# Two Helices on an Arginine-Rich Face: Designing a Minibinder for a Bacterial MPN Domain

The target is an MPN domain-containing protein from Bacteria, and the binder is a minibinder of 64 residues.

Target sequence: MRGPEDVFRHFHPRLRDARQEQFLVVLLDGRHRVLGEARASEGTLTASLVHPREVFRPALREGAAAIVLVHNHPSGDPSPSTEDRAVTQRLVRAGELLGIQVLDHVVVAERGWRSLREDGAWADS

Starting design: SEEEQRLMNELFGEMLELLEEYPGYSPAQRKEARKEMRKNMRARGFRTERAEEDEREDEEEERR

Backbone model:
Amino acid sequence: MRGPEDVFRHFHPRLRDARQEQFLVVLLDGRHRVLGEARASEGTLTASLVHPREVFRPALREGAAAIVLVHNHPSGDPSPSTEDRAVTQRLVRAGELLGIQVLDHVVVAERGWRSLREDGAWADS
Amino acid sequence: SEEEQRLMNELFGEMLELLEEYPGYSPAQRKEARKEMRKNMRARGFRTERAEEDEREDEEEERR
């Protein structure tokens, strides 16, 4: 899994027609090979529904060195919302504490995808 | 920023709870993970009462 396009190709067929928002975590080893994936939430995304604990528990279990966040917009519009950005910041900061890097958050929708890292909203500082 | 500081304080506590409940760690591994988290918190420029309290608890335990 080398970039947001790879994420899109993998997840778009699975998520493009989904009627509910799903928040998925791709678990990666130190060479960014996929160890597995986990679902952290289903239904409307809010900061209270996507808990860092639920994202990072499977990461600890599988020994992940890094993760990629993926979720879909049933609307078909991949543009990140304010809530998407807030959830992303929260998870990035939790990963910094645990030493598990969040590489990107990719929003997938019928009309395409958006990488929050490439969108310029990614705050490492 | 003070908002980032508050977020980091909350997250430090949440991740401590995760480490406490994670069954795959031995006690030594859990203690090392907590130490690493305090190090990461400080490396990002954040200090909290929770991180300082956790450090004091480890120091007290080491004296026993």

Every structure and every outcome below was computed, not measured, so whether any of these designs really binds is unknown.

## The site and the starting contacts

The site on the target is mostly helical. Its nonpolar surface comes from P52, F56, L60, A94, L97 and L98, and around these sit five arginines: R53, R57, R61, R90 and R93. One acid, E96, lies among them.

In the starting model, helix 1 of the binder lays L7, M8, L11, M15, L18 and L19 against this surface, while E4, E10, E14, E17 and E21 form salt bridges with target arginines. The binder's Y22 follows in a loop. Helix 2 adds M37, N40, M41 and R44, mostly around the target's E96 and L97. Each variant below was built on the working design, meaning the best one so far.

## The middle of helix 1

The first variant joined M15->W + Y22->M. Its predicted binding was much weaker than the starting design's, so neither swap was kept. M15, in mid-helix, had packed against P52, A94 and L98 of the target, and Y22 had packed on L60 and R61 and hydrogen-bonded to the backbone of L60. The model gave no trustworthy placement for the pair, so the new contacts cannot be read. Tryptophan is much bulkier than methionine and may not have fitted, though the two swaps cannot be separated.

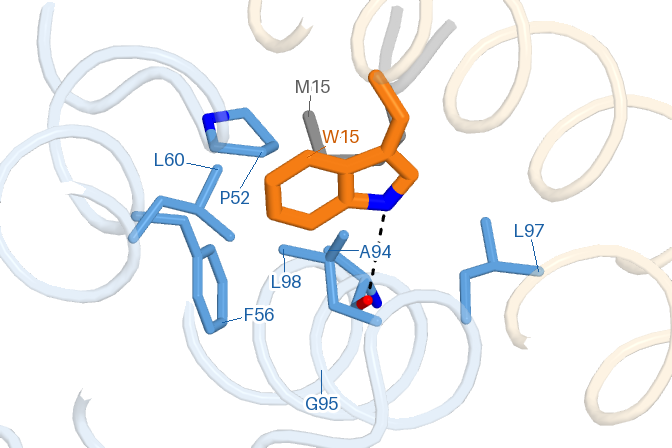
Close-up of M15->W, with the old side chain in gray, the new one in orange and target residues including P52, A94, L97 and L98 in blue. Each close-up shows one of several predicted models, with close polar atoms joined by dashes; the description keeps to bonds found in a majority of the models.

Next came E14->L alone, one helical turn before M15. Computed binding went down sharply, and the working design stayed as it was. E14 had formed a salt bridge with the target's R90. Leucine has no charge to offer an arginine, which probably accounts for at least part of the loss, but the variant's own pose was too uncertain to show what replaced the bridge.

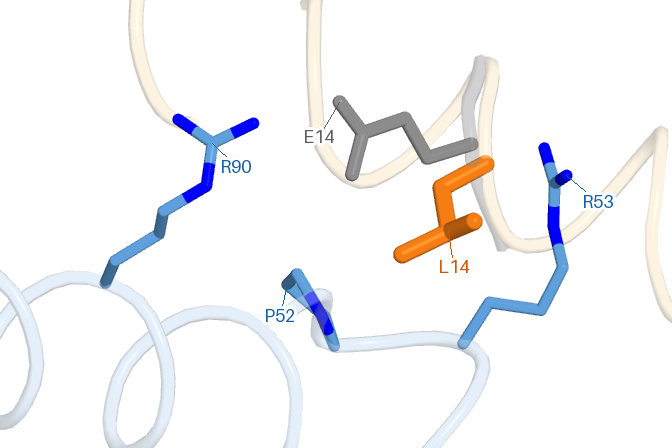
Close-up of E14->L, laid onto the earlier design's pose, with target residues P52, R53 and R90.

In L11->A, a large nonpolar side chain in helix 1 became a small one. Predicted binding was essentially unchanged, and the swap was not carried forward. L11 had touched P52, R90, R93 and A94; A11 kept only R93 and A94. Elsewhere, E10 lost its salt bridge with R90 and L19 lost L98, while E14 gained packing on P52, and M15 on R53 and F56. Those gains may have offset the losses.

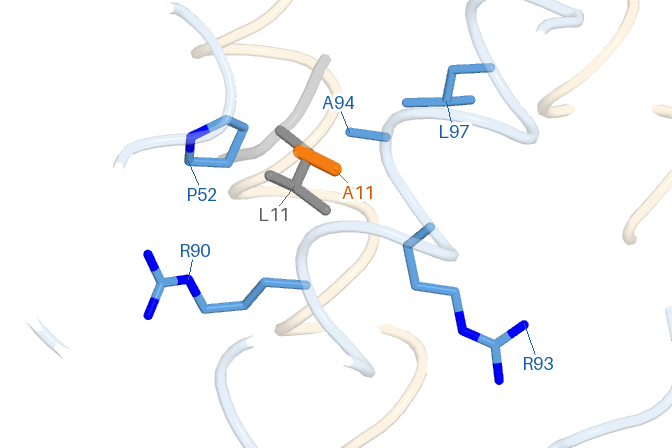
Close-up of L11->A, with target residues P52, R90, R93, A94 and L97.

M15->F then tested position 15 by itself. The swap was predicted to weaken binding, and M15 was retained. The new ring still packed on P52, A94 and L98, and it added F56 and L97. Its neighbors paid for this in the model: M8 lost R93, L11 lost R90 and L18 lost F56. A bulkier, stiffer side chain may have pushed them out of place.

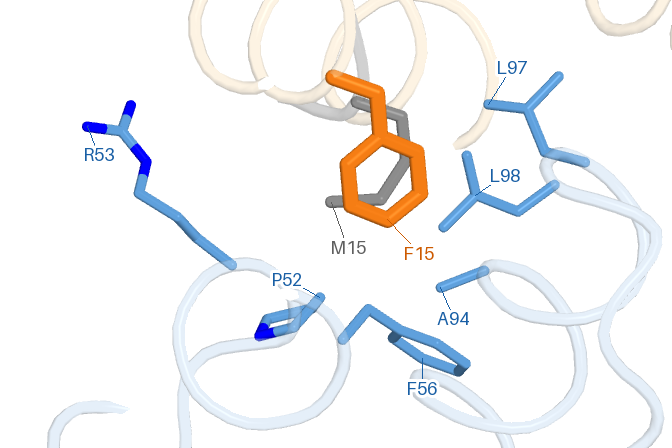
Close-up of M15->F, with target residues P52, R53, F56, A94, L97 and L98.

## The charged edge of helix 1 and its neighbors

The next variant paired E10->P + L18->I, both in helix 1. It was expected to reduce affinity by a wide margin, and the working design did not change. E10 had bridged to R90, and L18 had packed on F56, R57 and L60. No reliable pose came back. Proline tends to disrupt a helix, a likely problem here, but the share owed to isoleucine is unknown.

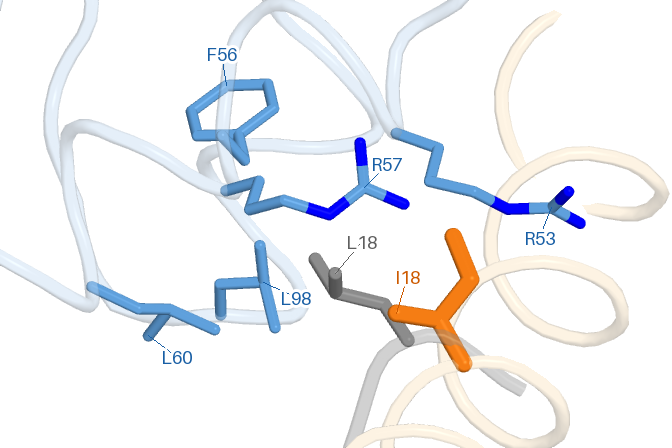
Close-up of L18->I, laid onto the earlier design's pose, with target residues R53, F56, R57, L60 and L98.

E17->Y + N40->Y changed one residue in each helix. The pair was predicted to bind far more weakly and was set aside. E17 had formed a salt bridge with R53; N40 had packed on L97, its side chain hydrogen-bonding to the backbone of E96 and L97. With the modelled placement unsure, only the old contacts can be discussed. Tyrosine lacks the negative charge that answered R53, which may be one cause.

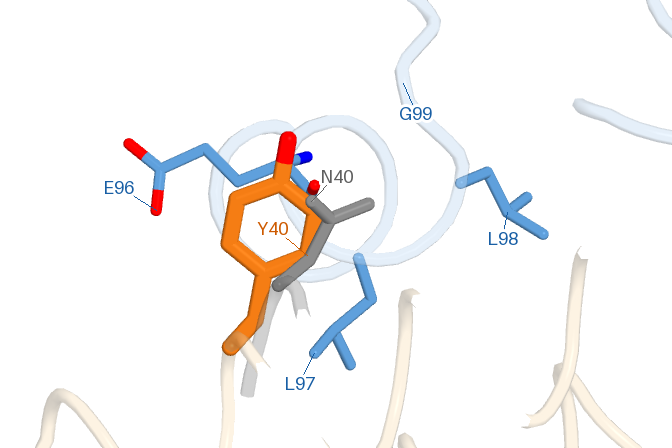
Close-up of N40->Y, with target residues E96, L97, L98 and G99.

L11->Q + E21->D returned to position 11 and also shortened an acid near the end of helix 1. Computed binding went down, and both original residues stayed. Q11 made only faint contact with P52, R90, A94 and L97. D21 held no lasting contact, where E21 had bridged to R53 and R57, and E10 lost its bridge to R90 as well. Aspartate is shorter than glutamate and may not have reached the arginines.

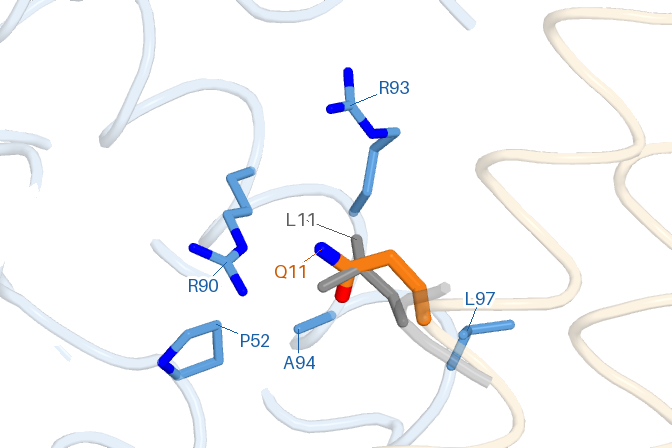
Close-up of L11->Q, with target residues P52, R90, R93, A94 and L97.

F12->I + E21->P kept the focus on helix 1. Predicted binding was much weaker, and the working design carried on unaltered. F12 had only grazed L97, whereas E21 had held R53 and R57 through salt bridges. The model could not settle on a pose. Proline carries no charge to meet those arginines, a plausible part of the loss, though the pairing leaves F12->I unjudged.

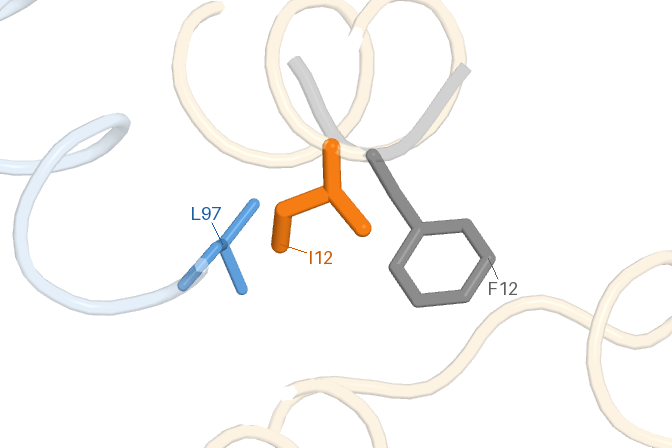
Close-up of F12->I, laid onto the earlier design's pose, with target residue L97.

## Where both helices meet the target

M15->I + M41->S altered a nonpolar contact in each helix. The combination was predicted to weaken binding greatly, so both methionines remained. M15 had covered P52, A94 and L98, and M41 had packed on L97. How the variant would sit is unclear from the model. Serine is small and polar, so it probably offers L97 little, but the effect of isoleucine cannot be isolated.

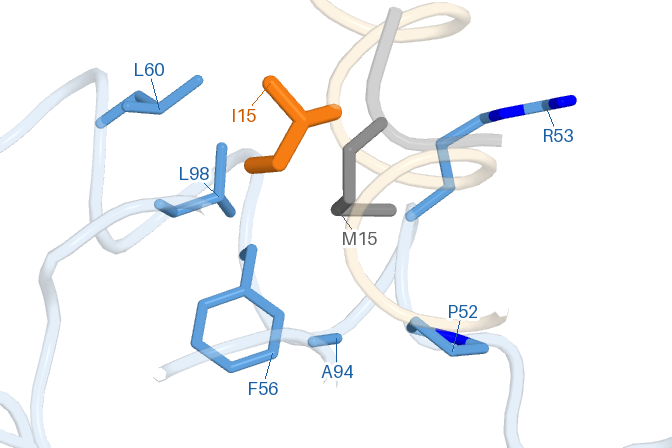
Close-up of M15->I, laid onto the earlier design's pose, with target residues P52, R53, F56, L60, A94 and L98.

L19->K + R44->P again touched both helices. Its computed binding fell a long way, and neither swap was adopted. L19 had packed on L98. R44 had packed on E96 and formed a salt bridge with it, while lying close to the like-charged R93. The variant had no dependable pose. A proline within helix 2 may have disturbed the helix itself, and the lysine's contribution stays hidden.

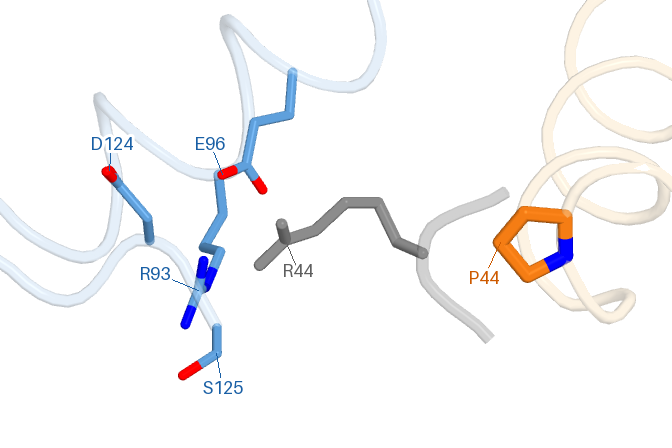
Close-up of R44->P, laid onto the earlier design's pose, with target residues R93, E96, D124 and S125.

## The two ends of helix 1

L7->F + Y22->F placed phenylalanine near the start of helix 1 and in the loop after it. This variant was predicted to bind more tightly, and both swaps entered the working design. F7 kept R90 and R93 but not Q89. F22 still packed on L60 and R61, without the tyrosine's hydrogen bond to the L60 backbone. L11 exchanged R90 for L97, and E10 lost its bridge to R90. Aromatic rings can pack well against arginines, which may have helped, but the contact changes do not plainly explain the gain or divide the credit.

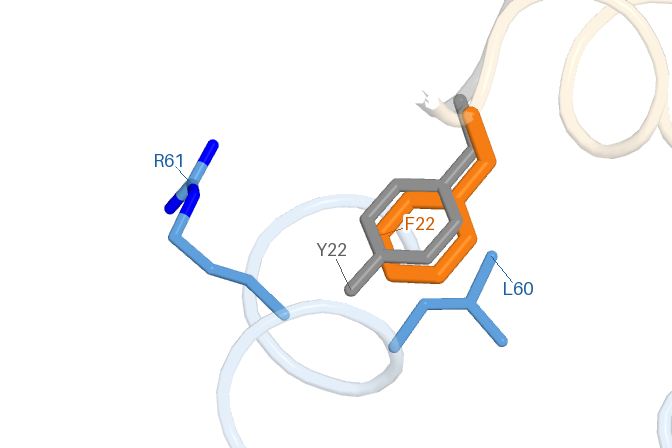
Close-up of Y22->F, with target residues L60 and R61.

L11->M + L19->M exchanged two leucines of helix 1 for methionines. Predicted binding was far weaker than that of the new working design, which kept its leucines. M11 still packed on P52, A94 and L97 but lost R93. M19 had only slight contact with L60 and L98, where L19 had packed on L98. These modest changes do not account for so large a drop.

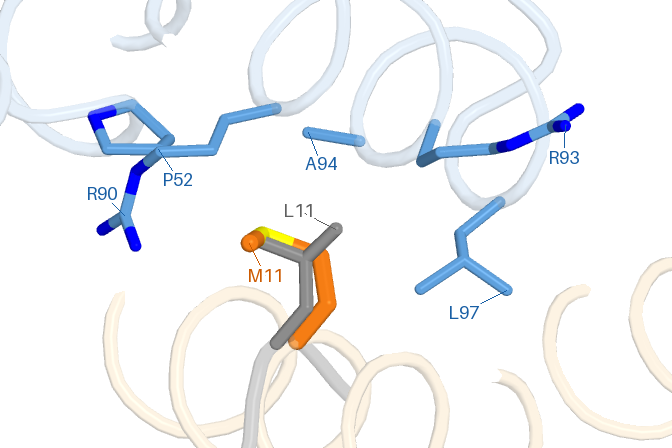
Close-up of L11->M, with target residues P52, R90, R93, A94 and L97.

## The patch around L97

M41->L was a single swap in helix 2. It was predicted to strengthen binding, and L41 joined F7 and F22 in the working design. Both side chains packed on L97, so the direct contact looks alike before and after. E14, over in helix 1, gained a salt bridge with R90. Leucine is less flexible than methionine and may lose less freedom on binding.

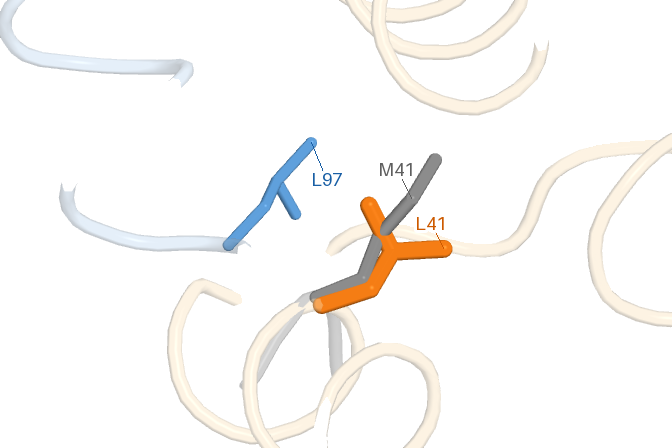
Close-up of M41->L, with target residue L97.

M8->Q + Y25->E changed an early position in helix 1 and one in the loop. The pair was expected to reduce affinity severely, and neither was retained. M8 had packed on R93 and L97, and Y25 had only skimmed L60. No firm pose emerged. Glutamine is more polar than methionine, a poorer match for L97, though the glutamate may have contributed too.

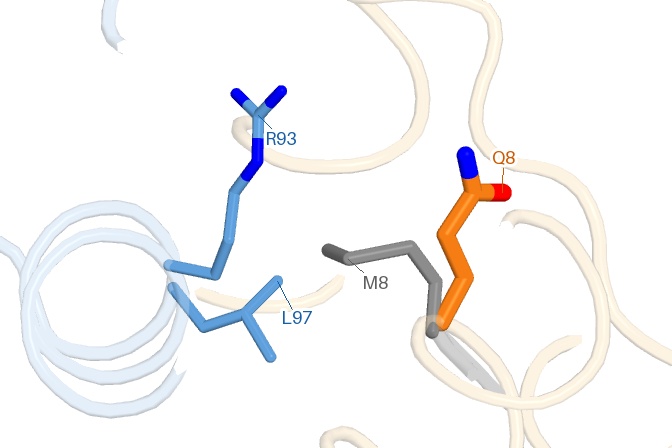
Close-up of M8->Q, laid onto the earlier design's pose, with target residues R93 and L97.

## The rim of helix 2

Q5->N + R44->L combined a residue in helix 1 with one in helix 2. Computed binding went up, and both swaps were carried forward. Position 5 had no steady contact with the target before or after. L44 kept its packing on E96 but gave up the arginine's salt bridge, and N40 lost its hydrogen bond to the E96 backbone. Removing a positive charge from an arginine-rich neighborhood may have outweighed those losses, but the two swaps were never tested apart.

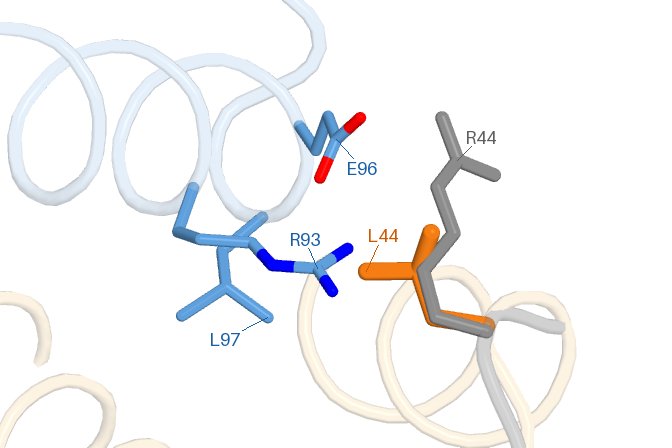
Close-up of R44->L, with target residues R93, E96 and L97.

R30->K exchanged one positive residue of helix 2 for another. Predicted binding held level, so R30 stayed. Neither side chain had a steady contact with the target, which fits the flat result. N40 regained its hydrogen bond to the E96 backbone, while M37 lost its packing on L97.

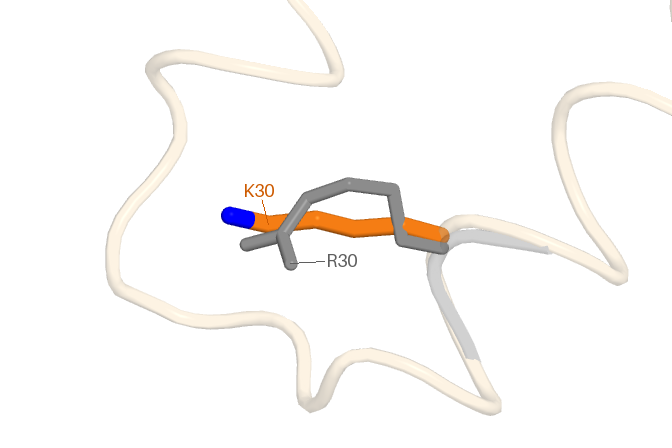
Close-up of R30->K, where no target residue is close enough to be drawn.

## The final design

The best design by prediction was therefore the working design carrying Q5->N, L7->F, Y22->F, M41->L and R44->L. Its computed binding is far stronger than the starting design's, and its interface is modelled with confidence.

Final design: SEEENRFMNELFGEMLELLEEFPGYSPAQRKEARKEMRKNLRALGFRTERAEEDEREDEEEERR

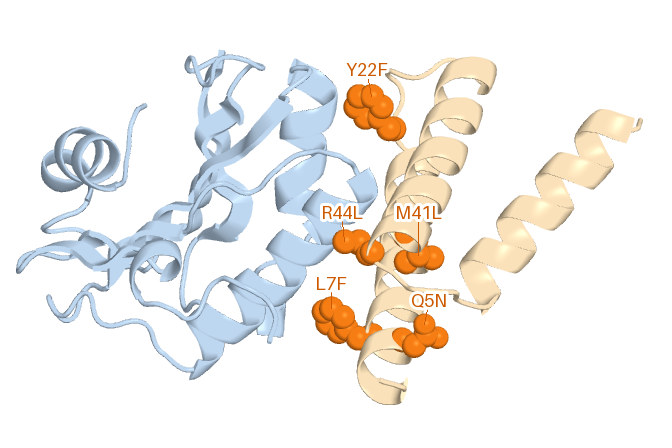
The whole final complex, with the target in pale blue, the binder in pale orange and the side chains that differ from the start as orange spheres.

## What this target wants from a binder

The predictions favor a nonpolar stripe along helix 1, flanked by acids. The clearest evidence for an acid is at position 14, where losing the charge opposite R90 was costly on its own. Glutamates at 17 and 21, facing R53 and R57, also look worth keeping, though their swaps were tested only in pairs. The bridge from E10 to R90 seems less essential, since it vanished in one variant that held level and in another that improved.

At position 15 the predictions favor methionine: phenylalanine alone did worse, and tryptophan and isoleucine did much worse in pairs. Position 11 tolerated alanine, while glutamine and methionine came only in weaker pairs, so leucine remains a sound choice. Phenylalanine at 7 and 22 is favored as a pair.

On helix 2, leucine at 41 is the best-supported choice against L97. Leucine at 44 is promising, with its credit shared with N5. N40 can hydrogen-bond to the target's backbone, but its own worth was not isolated.

The predictions advise against removing the acid at 14 and against an aromatic ring at 15. They also suggest caution with prolines inside the helices and polar side chains facing L97, since every such variant was predicted to bind more weakly, though always with a second swap present.